# Antibody variants against a bacterial CPCC domain protein

The target was a cysteine-rich CPCC domain-containing protein from bacteria, possibly represented here by a single domain. Its site combined a helical stretch bearing aromatic and basic side chains with neighbouring loops and strand residues.

Target sequence: MIIIQCPCCGYYTISVDETQDIIIDFCEVCGWQYDWVAQKYPDRIIGPNHISLNDAKKYYKIFGVCCEGLRKNDWRDPLPEEFPENNS

Starting antibody Fv: VH: QITLKESGPTLVKPTQTLTLTCTVSGFSLTSNDVHWIRQPPGKALEWLGVILSFSLKWYNAAFMSRLTITKDNSKNQVVLTMNNMDPVDTATYYCARDAEDDVFLEYWGQGTLVTVSS VL: DIQMTQSPSSLSASVGDRVTITCKASQDINEYLAWYQQKPGKAPKLLIYDATSRQTGVPDRFSGSGYGTDFTFTISSLQPEDIATYFCQQYYDSPFTFGQGTKLEIK

Here is the predicted structure of the unmutated complex.
């Protein structure tokens, strides 16, 4: 099992198996649902999050969640092992 | 010239596993995504899934319990495997490449009809 | 899943007629809609992407319009070679669903 970065908040919260199937497709920290189209075209308002990836990053920095309609208290803080500096 | 071609069996018995191969030419599987779509006779097209250039996969949830998409970049082949075939799975199966800068389907294979019957 | 409702299901028109086909999405898909032409026994051919953009090599008589949930595909002057089934497809969110198609015939 491989853990990759959430493209919105940067923490290692997305799970992929060794056959490269997505196992956990949402970030428990910021609420971003992994969407390969939104990642490929980060300025488009496209996909299940209903906000562009680049705008979601800005929203997260201000409000601690990826988009309007999410409540910060429903989402957890990142775990130590999820910090980028603890992965390489 | 960009081409895609589906190959595999045209007749499968119920409960058997279907394996189809998409052979591509004119582009690299390390730089492009390939989709699988099917069309039951006289019915709408159904998007089955995609394998990305990075080899990550996304499946239509309606099929994901039976569906596997794999590829071999060096052989220019993308492989569809669908378990437990049923007569309702009778369809023409297509592979397709999306557009260079988008996800709509710009290049299509000719399709291969797969009939599922006793 | 986003449902695409296409109408009419079939259409008969004369050469030179203006033909209009509609698609309605079950939720906002912004402009992320494509139109395809499929002739009997052939794979679909892309005509229109991003609701309004004509693919390279597609004749000017084909056009698309719409944004959000309501989309229209138009053939300004029907030609004999335009006999086909036409499909819309959304690519706003997976699975990328298709309309059920409009079968176009020349009367």
């Amino acid at each position: 099992m491989i853990i990759i970065q959430c493209p919105c908040c940067g923490y290692y919260t997305i799970s992929v198996d060794e056959t490269q199937d997505i196992i956990i497709d949402f970030c428990e920290v910021c609420g971003w649902q992994y969407d390969w189209v939104a990642q490929k075209y980060p300025d488009r308002i496209i996909g299940p999050n209903h906000i562009s990836l680049n705008d979601a990053k800005k929203y997260y920095k201000i409000f601690g969640v990826c988009c309007e309609g999410l409540r910060k208290n429903d989402w957890r803080d990142p775990l130590p092992e999820e910090f980028p500096e603890n992965n390489s | 010239q960009i081409t895609l071609k589906e190959s595999g069996p045209t007749l499968v018995k119920p409960t058997q596993t279907l394996t189809l191969t998409c052979t591509v030419s004119g582009f690299s599987l390390t730089s492009n995504d390939v989709h699988w779509i099917r069309q039951p006779p006289g019915k709408a097209l159904e998007w089955l899934g995609v394998i990305l250039s990075f080899s990550l996969k996304w499946y239509n949830a309606a099929f994901m319990s039976r569906l596997t998409i794999t590829k071999d970049n060096s052989k220019n082949q993308v492989v569809l495997t669908m378990n437990n075939m049923d007569p309702v799975d009778t369809a023409t199966y297509y592979c397709a490449r999306d557009a260079e800068d988008d996800v709509f389907l710009e290049y299509w294979g000719q399709g291969t009809l797969v009939t599922v019957s006793s | 899943d986003i449902q695409m409702t296409q109408s009419p299901s079939s259409l008969s028109a004369s050469v030179g007629d203006r033909v209009t086909i509609t698609c309605k999405a079950s939720q906002d898909i912004n402009e992320y809609l494509a139109w395809y032409q499929q002739k009997p026994g052939k794979a679909p051919k892309l005509l229109i992407y991003d609701a309004t953009s004509r693919q390279t090599g597609v004749p000017d008589r084909f056009s698309g319009s719409g944004y959000g949930t309501d989309f229209t595909f138009t053939i300004s002057s029907l030609q004999p070679e335009d006999i086909a089934t036409y499909f819309c497809q959304q690519y706003y969110d997976s699975p990328f669903t298709f309309g059920q198609g409009t079968k176009l015939e020349i009367k």

Antibody residues carry the prefix H: (heavy) or L: (light) and are numbered sequentially along each chain; target residues have no prefix. Initially, hydrophobic side chains from both antibody chains surrounded W36, acidic heavy-chain residues paired with K40 and R44, and the light chain covered the loop from I45 to H50. All structures and binding effects described here were computed, and none was measured. Each round altered the parent, the highest-ranked design up to that point.

## 1. Position H:55

Mutating S to Y at position H:55 ranked lower than the parent. In CDR-H2, the serine had only grazed T19 and Q20. The tyrosine could not be placed reliably, so crowding against this target loop was only a possible explanation.

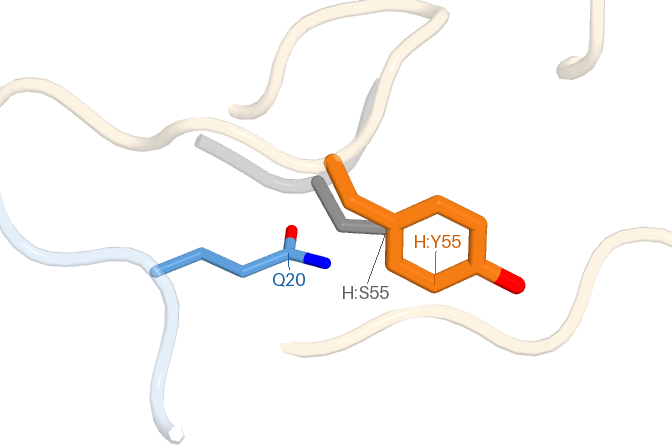
S to Y at position H:55 beside Q20, with the old side chain gray, the new one orange and target residues blue. Here and below, any dashes link polar atoms that lie close in one sampled model; some don't hold up in repeat predictions, and the text doesn't count them.

## 2. Position H:56

The neighbouring mutation, L to H at position H:56, ranked lower. Leucine had rested against V16, Q20 and I22, whereas histidine had no dependable modelled position. A polar ring probably suited this largely hydrophobic patch less well.

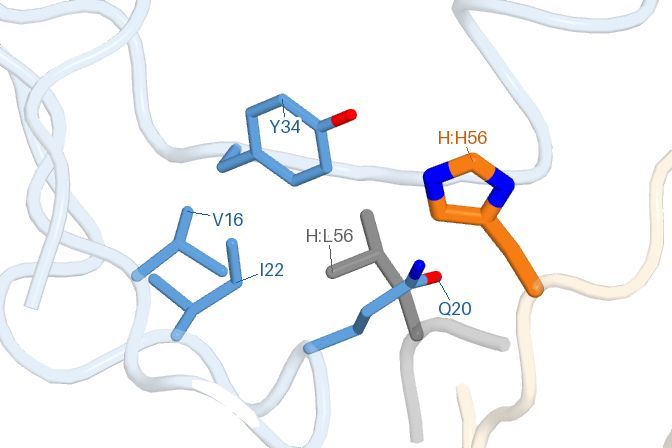
L to H at position H:56, with V16, Q20, I22 and Y34.

## 3. Position H:101

In CDR-H3, D to S at position H:101 lowered the ranking. The aspartate had hydrogen-bonded to Y41 through its backbone, which serine could in principle also do. With the new geometry uncertain, the contacts did not explain the loss.

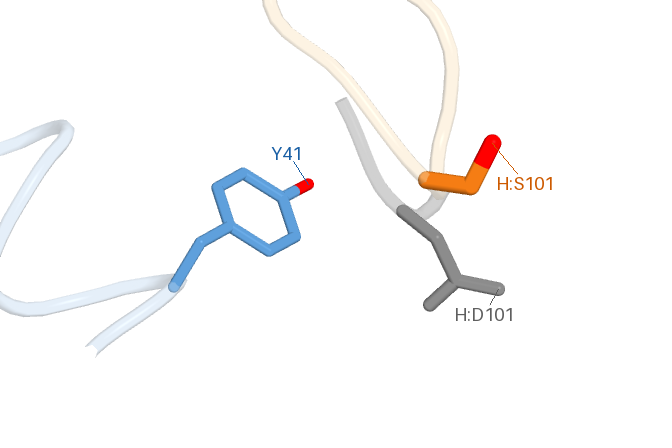
D to S at position H:101, with Y41.

## 4. Position H:101

D to G at position H:101 also ranked below the parent, without a trustworthy structure. Since neither serine nor glycine could stand in for it, the aspartate may have contributed through its charge or by shaping the loop that met Y41.

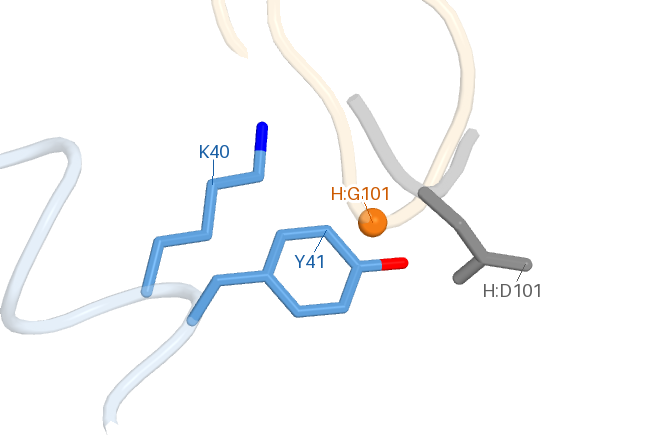
D to G at position H:101, with K40 and Y41.

## 5. Position L:32

The variant with Y to I at position L:32 ranked lower. This CDR-L1 tyrosine had lain against R44 and I46, and the isoleucine's placement was unresolved. A flat ring plausibly covered those side chains better than a short, branched group could.

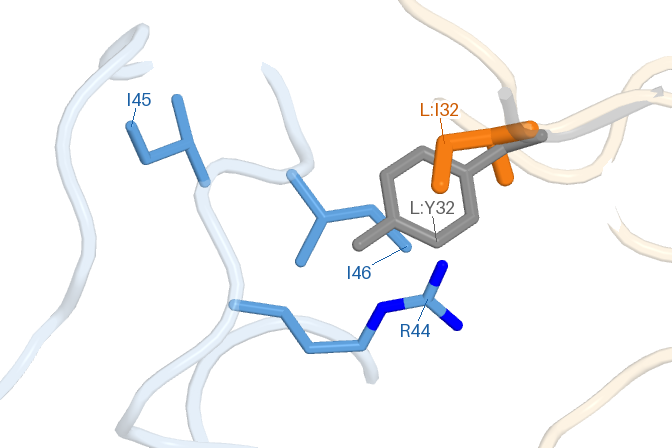
Y to I at position L:32, with R44, I45 and I46.

## 6. Position H:56

Changing L to V at position H:56 gave a lower rank. Valine preserved hydrophobicity but yielded no reliable arrangement against V16, Q20 and I22. Together with the histidine result, this suggested that both the reach and the nonpolar character of leucine mattered.

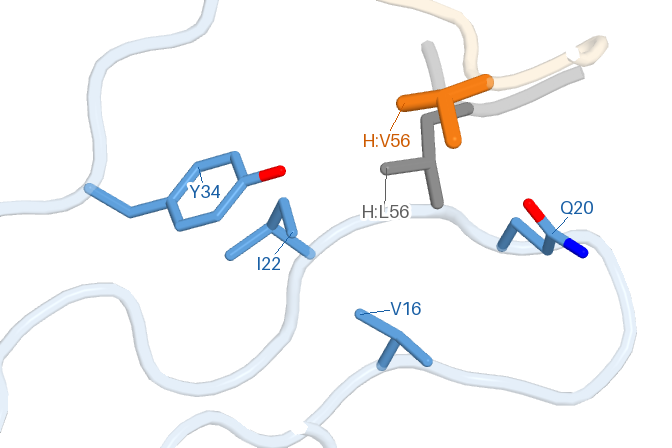
L to V at position H:56, with V16, Q20, I22 and Y34.

## 7. Position H:100

With E to L at position H:100, the design ranked lower, leaving the starting sequence as parent. The CDR-H3 glutamate had merely brushed Y41, and leucine's contacts could not be established. Direct contact offered little explanation, although negative charge may have helped near the basic part of the site.

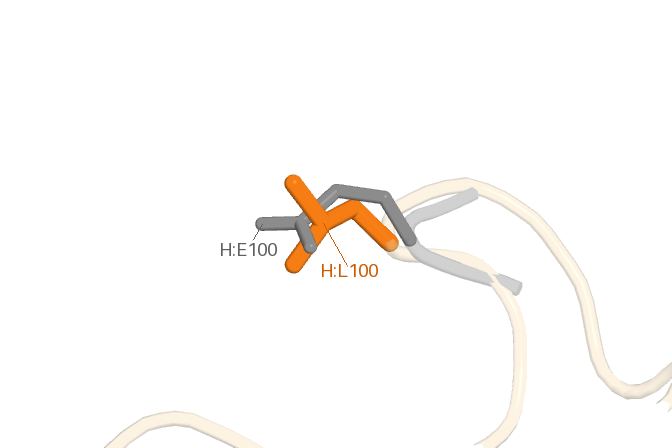
E to L at position H:100, with no target residue near enough to be drawn.

## 8. Position H:102

D to E at position H:102 ranked higher and was carried forward. The CDR-H3 aspartate had formed a salt bridge with R44 and a hydrogen bond from its backbone to Y41. Glutamate, longer by a methylene group, kept the salt bridge, lay against Y41 and hydrogen-bonded to it, while its backbone bonded to K40.

Nearby, H:D98 gained a salt bridge with K40, and H:V103 gained contact with K40 and a backbone hydrogen bond to Y41. The bond from H:D101 to Y41 disappeared, as did the packing of L:D93 against G47. The added length appeared to let the loop settle more favourably along the helix.

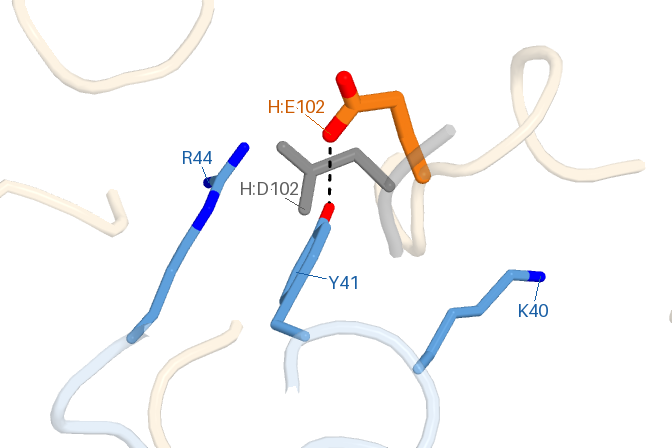
D to E at position H:102, with K40, Y41 and R44.

## 9. Position L:93

Substituting D to S at position L:93 left the rank essentially unchanged, and the parent was retained. The CDR-L3 aspartate had touched P48 while sitting near the like-charged D35; serine only skimmed G47. Relief of repulsion may have offset the lost packing.

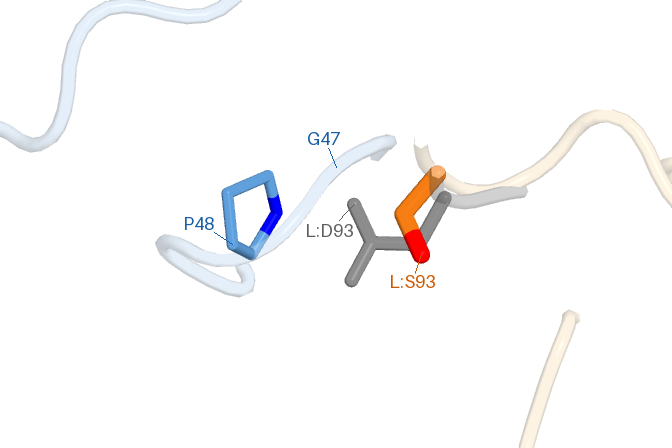
D to S at position L:93, with G47 and P48.

## 10. Position H:33

D to S at position H:33 ranked far lower. The CDR-H1 aspartate had formed a salt bridge with K40, which a neutral serine could not supply, and the variant could not be modelled with confidence. This charge pair was probably an important anchor.

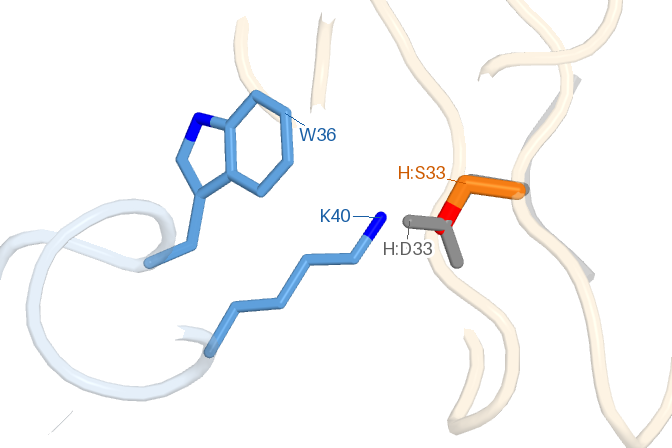
D to S at position H:33, with W36 and K40.

## 11. Position L:32

The mutation Y to F at position L:32 ranked higher and entered the parent. Phenylalanine covered R44 and I46 as tyrosine had, while R44 exchanged its salt bridge with H:E102 for one with L:E31. Given the isoleucine result, the ring seemed to be the useful feature, and removing the hydroxyl may have favoured the new pairing of R44.

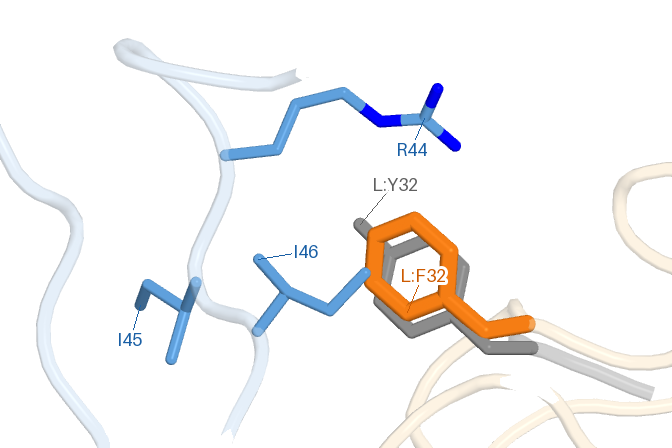
Y to F at position L:32, with R44, I45 and I46.

## 12. Position L:50

A far lower rank followed D to L at position L:50. In the parent, this CDR-L2 aspartate formed a salt bridge with R44. Leucine's position was uncertain, but a nonpolar group of similar size would probably have left the arginine's charge less well compensated.

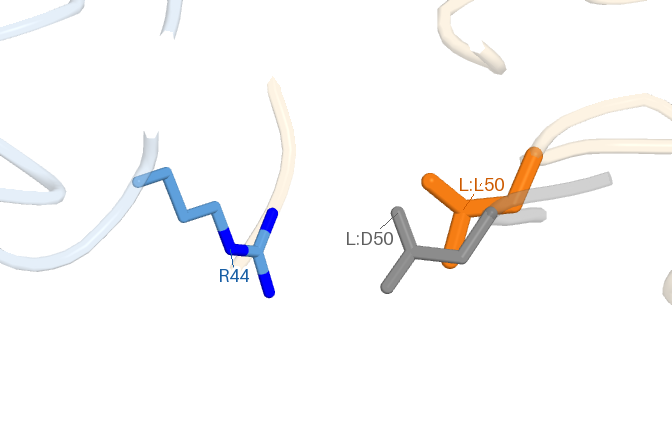
D to L at position L:50, with R44.

## 13. Position H:54

F to R at position H:54 ranked about level with the parent and was not kept. The CDR-H2 phenylalanine had made glancing contact with Q20 and Y34, and arginine did so only with Q20. Tolerance of such different chemistry suggested a peripheral position.

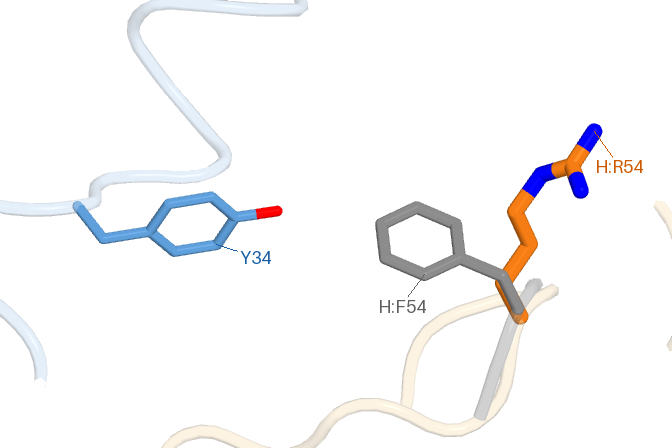
F to R at position H:54, with Y34.

## 14. Position L:94

Introducing S to R at position L:94 produced a higher-ranked design, which became the parent. The CDR-L3 serine had made no persistent contact with the target. Arginine reached D25 to form a salt bridge and hydrogen-bonded to the backbone of Y34. Meanwhile, framework residue H:W47 came against W36, and H:V103 lost its contact there. The gain plausibly came from a long, positive side chain engaging polar groups beyond serine's reach.

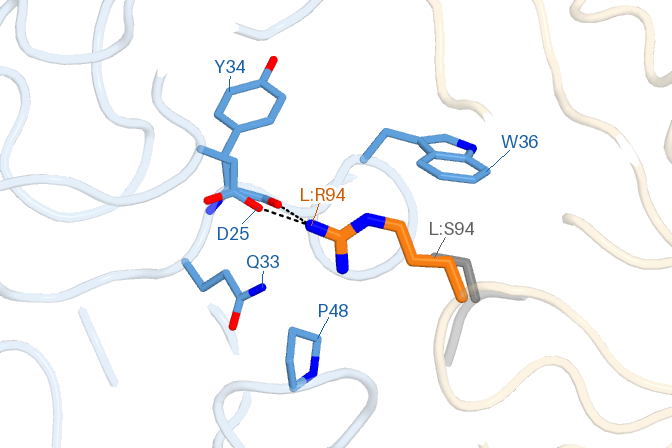
S to R at position L:94, with D25, Q33, Y34, W36 and P48.

## 15. Position L:92

Y to N at position L:92 ranked far below the parent. The CDR-L3 tyrosine had spread across I46, G47 and H50, hydrogen-bonding to H50 and the G47 backbone. Asparagine retained only the backbone-to-backbone bond with G47.

Elsewhere, L:N30 lost its bond to the I45 backbone, L:D93 left P48, and L:R94 gave up its salt bridge with D25 while gaining contact with W36. The large ring thus appeared to brace much of the light-chain interface.

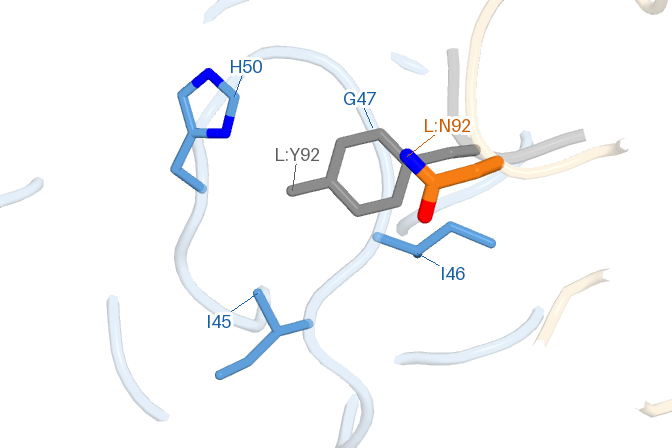
Y to N at position L:92, with I45, I46, G47 and H50.

## 16. Position H:55

The ranking held roughly steady after S to G at position H:55, so serine stayed. Both residues made only marginal contact with Q20. Set beside the tyrosine result, this implied that small size mattered more here than the serine hydroxyl.

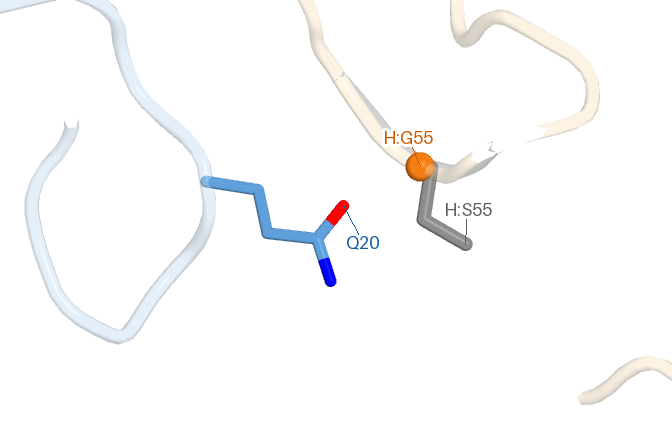
S to G at position H:55, with Q20.

## 17. Position H:103

The variant carrying V to Q at position H:103 ranked far lower. The CDR-H3 valine had nestled against V37, K40 and Y41, its backbone bonded to Y41. Glutamine still touched V37 and Y41 and added a hydrogen bond to W36, but lost the K40 contact and the backbone bond.

H:E102 also lost its hydrogen bonds to K40 and Y41, and H:K57 its backbone pairing with Q20. The longer polar side chain probably disturbed a close fit that its new bond could not replace.

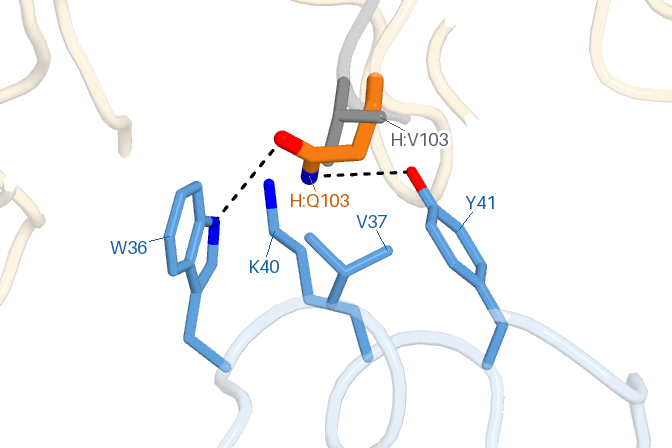
V to Q at position H:103, with W36, V37, K40 and Y41.

## The resulting design and the preferences of the site

The best design came from round 14 and combined D to E at position H:102, Y to F at position L:32 and S to R at position L:94. It ranked far higher than the start, and its interface was predicted with confidence.

Final sequence: VH: QITLKESGPTLVKPTQTLTLTCTVSGFSLTSNDVHWIRQPPGKALEWLGVILSFSLKWYNAAFMSRLTITKDNSKNQVVLTMNNMDPVDTATYYCARDAEDEVFLEYWGQGTLVTVSS VL: DIQMTQSPSSLSASVGDRVTITCKASQDINEFLAWYQQKPGKAPKLLIYDATSRQTGVPDRFSGSGYGTDFTFTISSLQPEDIATYFCQQYYDRPFTFGQGTKLEIK

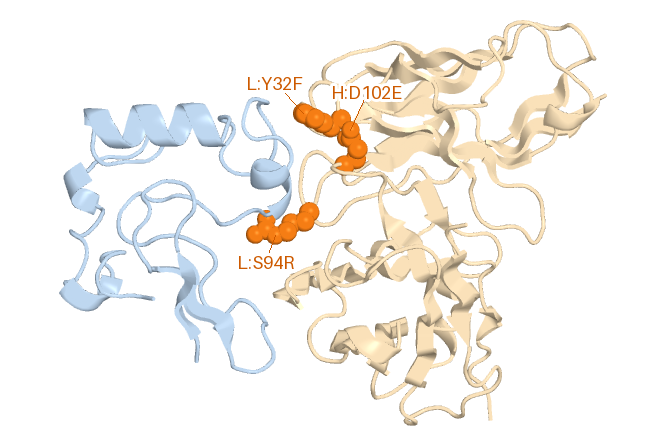
The whole final complex, with the target pale blue, the binder pale orange and side chains that differ from the start as orange spheres.

The predictions favoured complementary charges around a hydrophobic centre. W36 was enclosed by H:W47, H:V50, H:L52, H:W58 and L:F96, although these positions were never varied. Around it, H:D33 and H:D98 met K40, L:E31 and L:D50 met R44, and L:R94 reached D25. Along the helix, the preferred residues were glutamate at H:102 and a compact, nonpolar valine at H:103. Elsewhere, the models favoured leucine at H:56 against V16 and I22, phenylalanine at L:32 over R44 and I46, and tyrosine at L:92 across I46, G47 and H50.

The changes most to be avoided for predicted binding were removing the acid at H:33 or L:50, exchanging the L:92 ring for a small amide, and placing a longer polar residue at H:103. Replacing the acids at H:100 and H:101, adding bulk at H:55, losing the ring at L:32, or making H:56 shorter or polar was also disfavoured, whereas H:54 and L:93 tolerated the substitutions tried.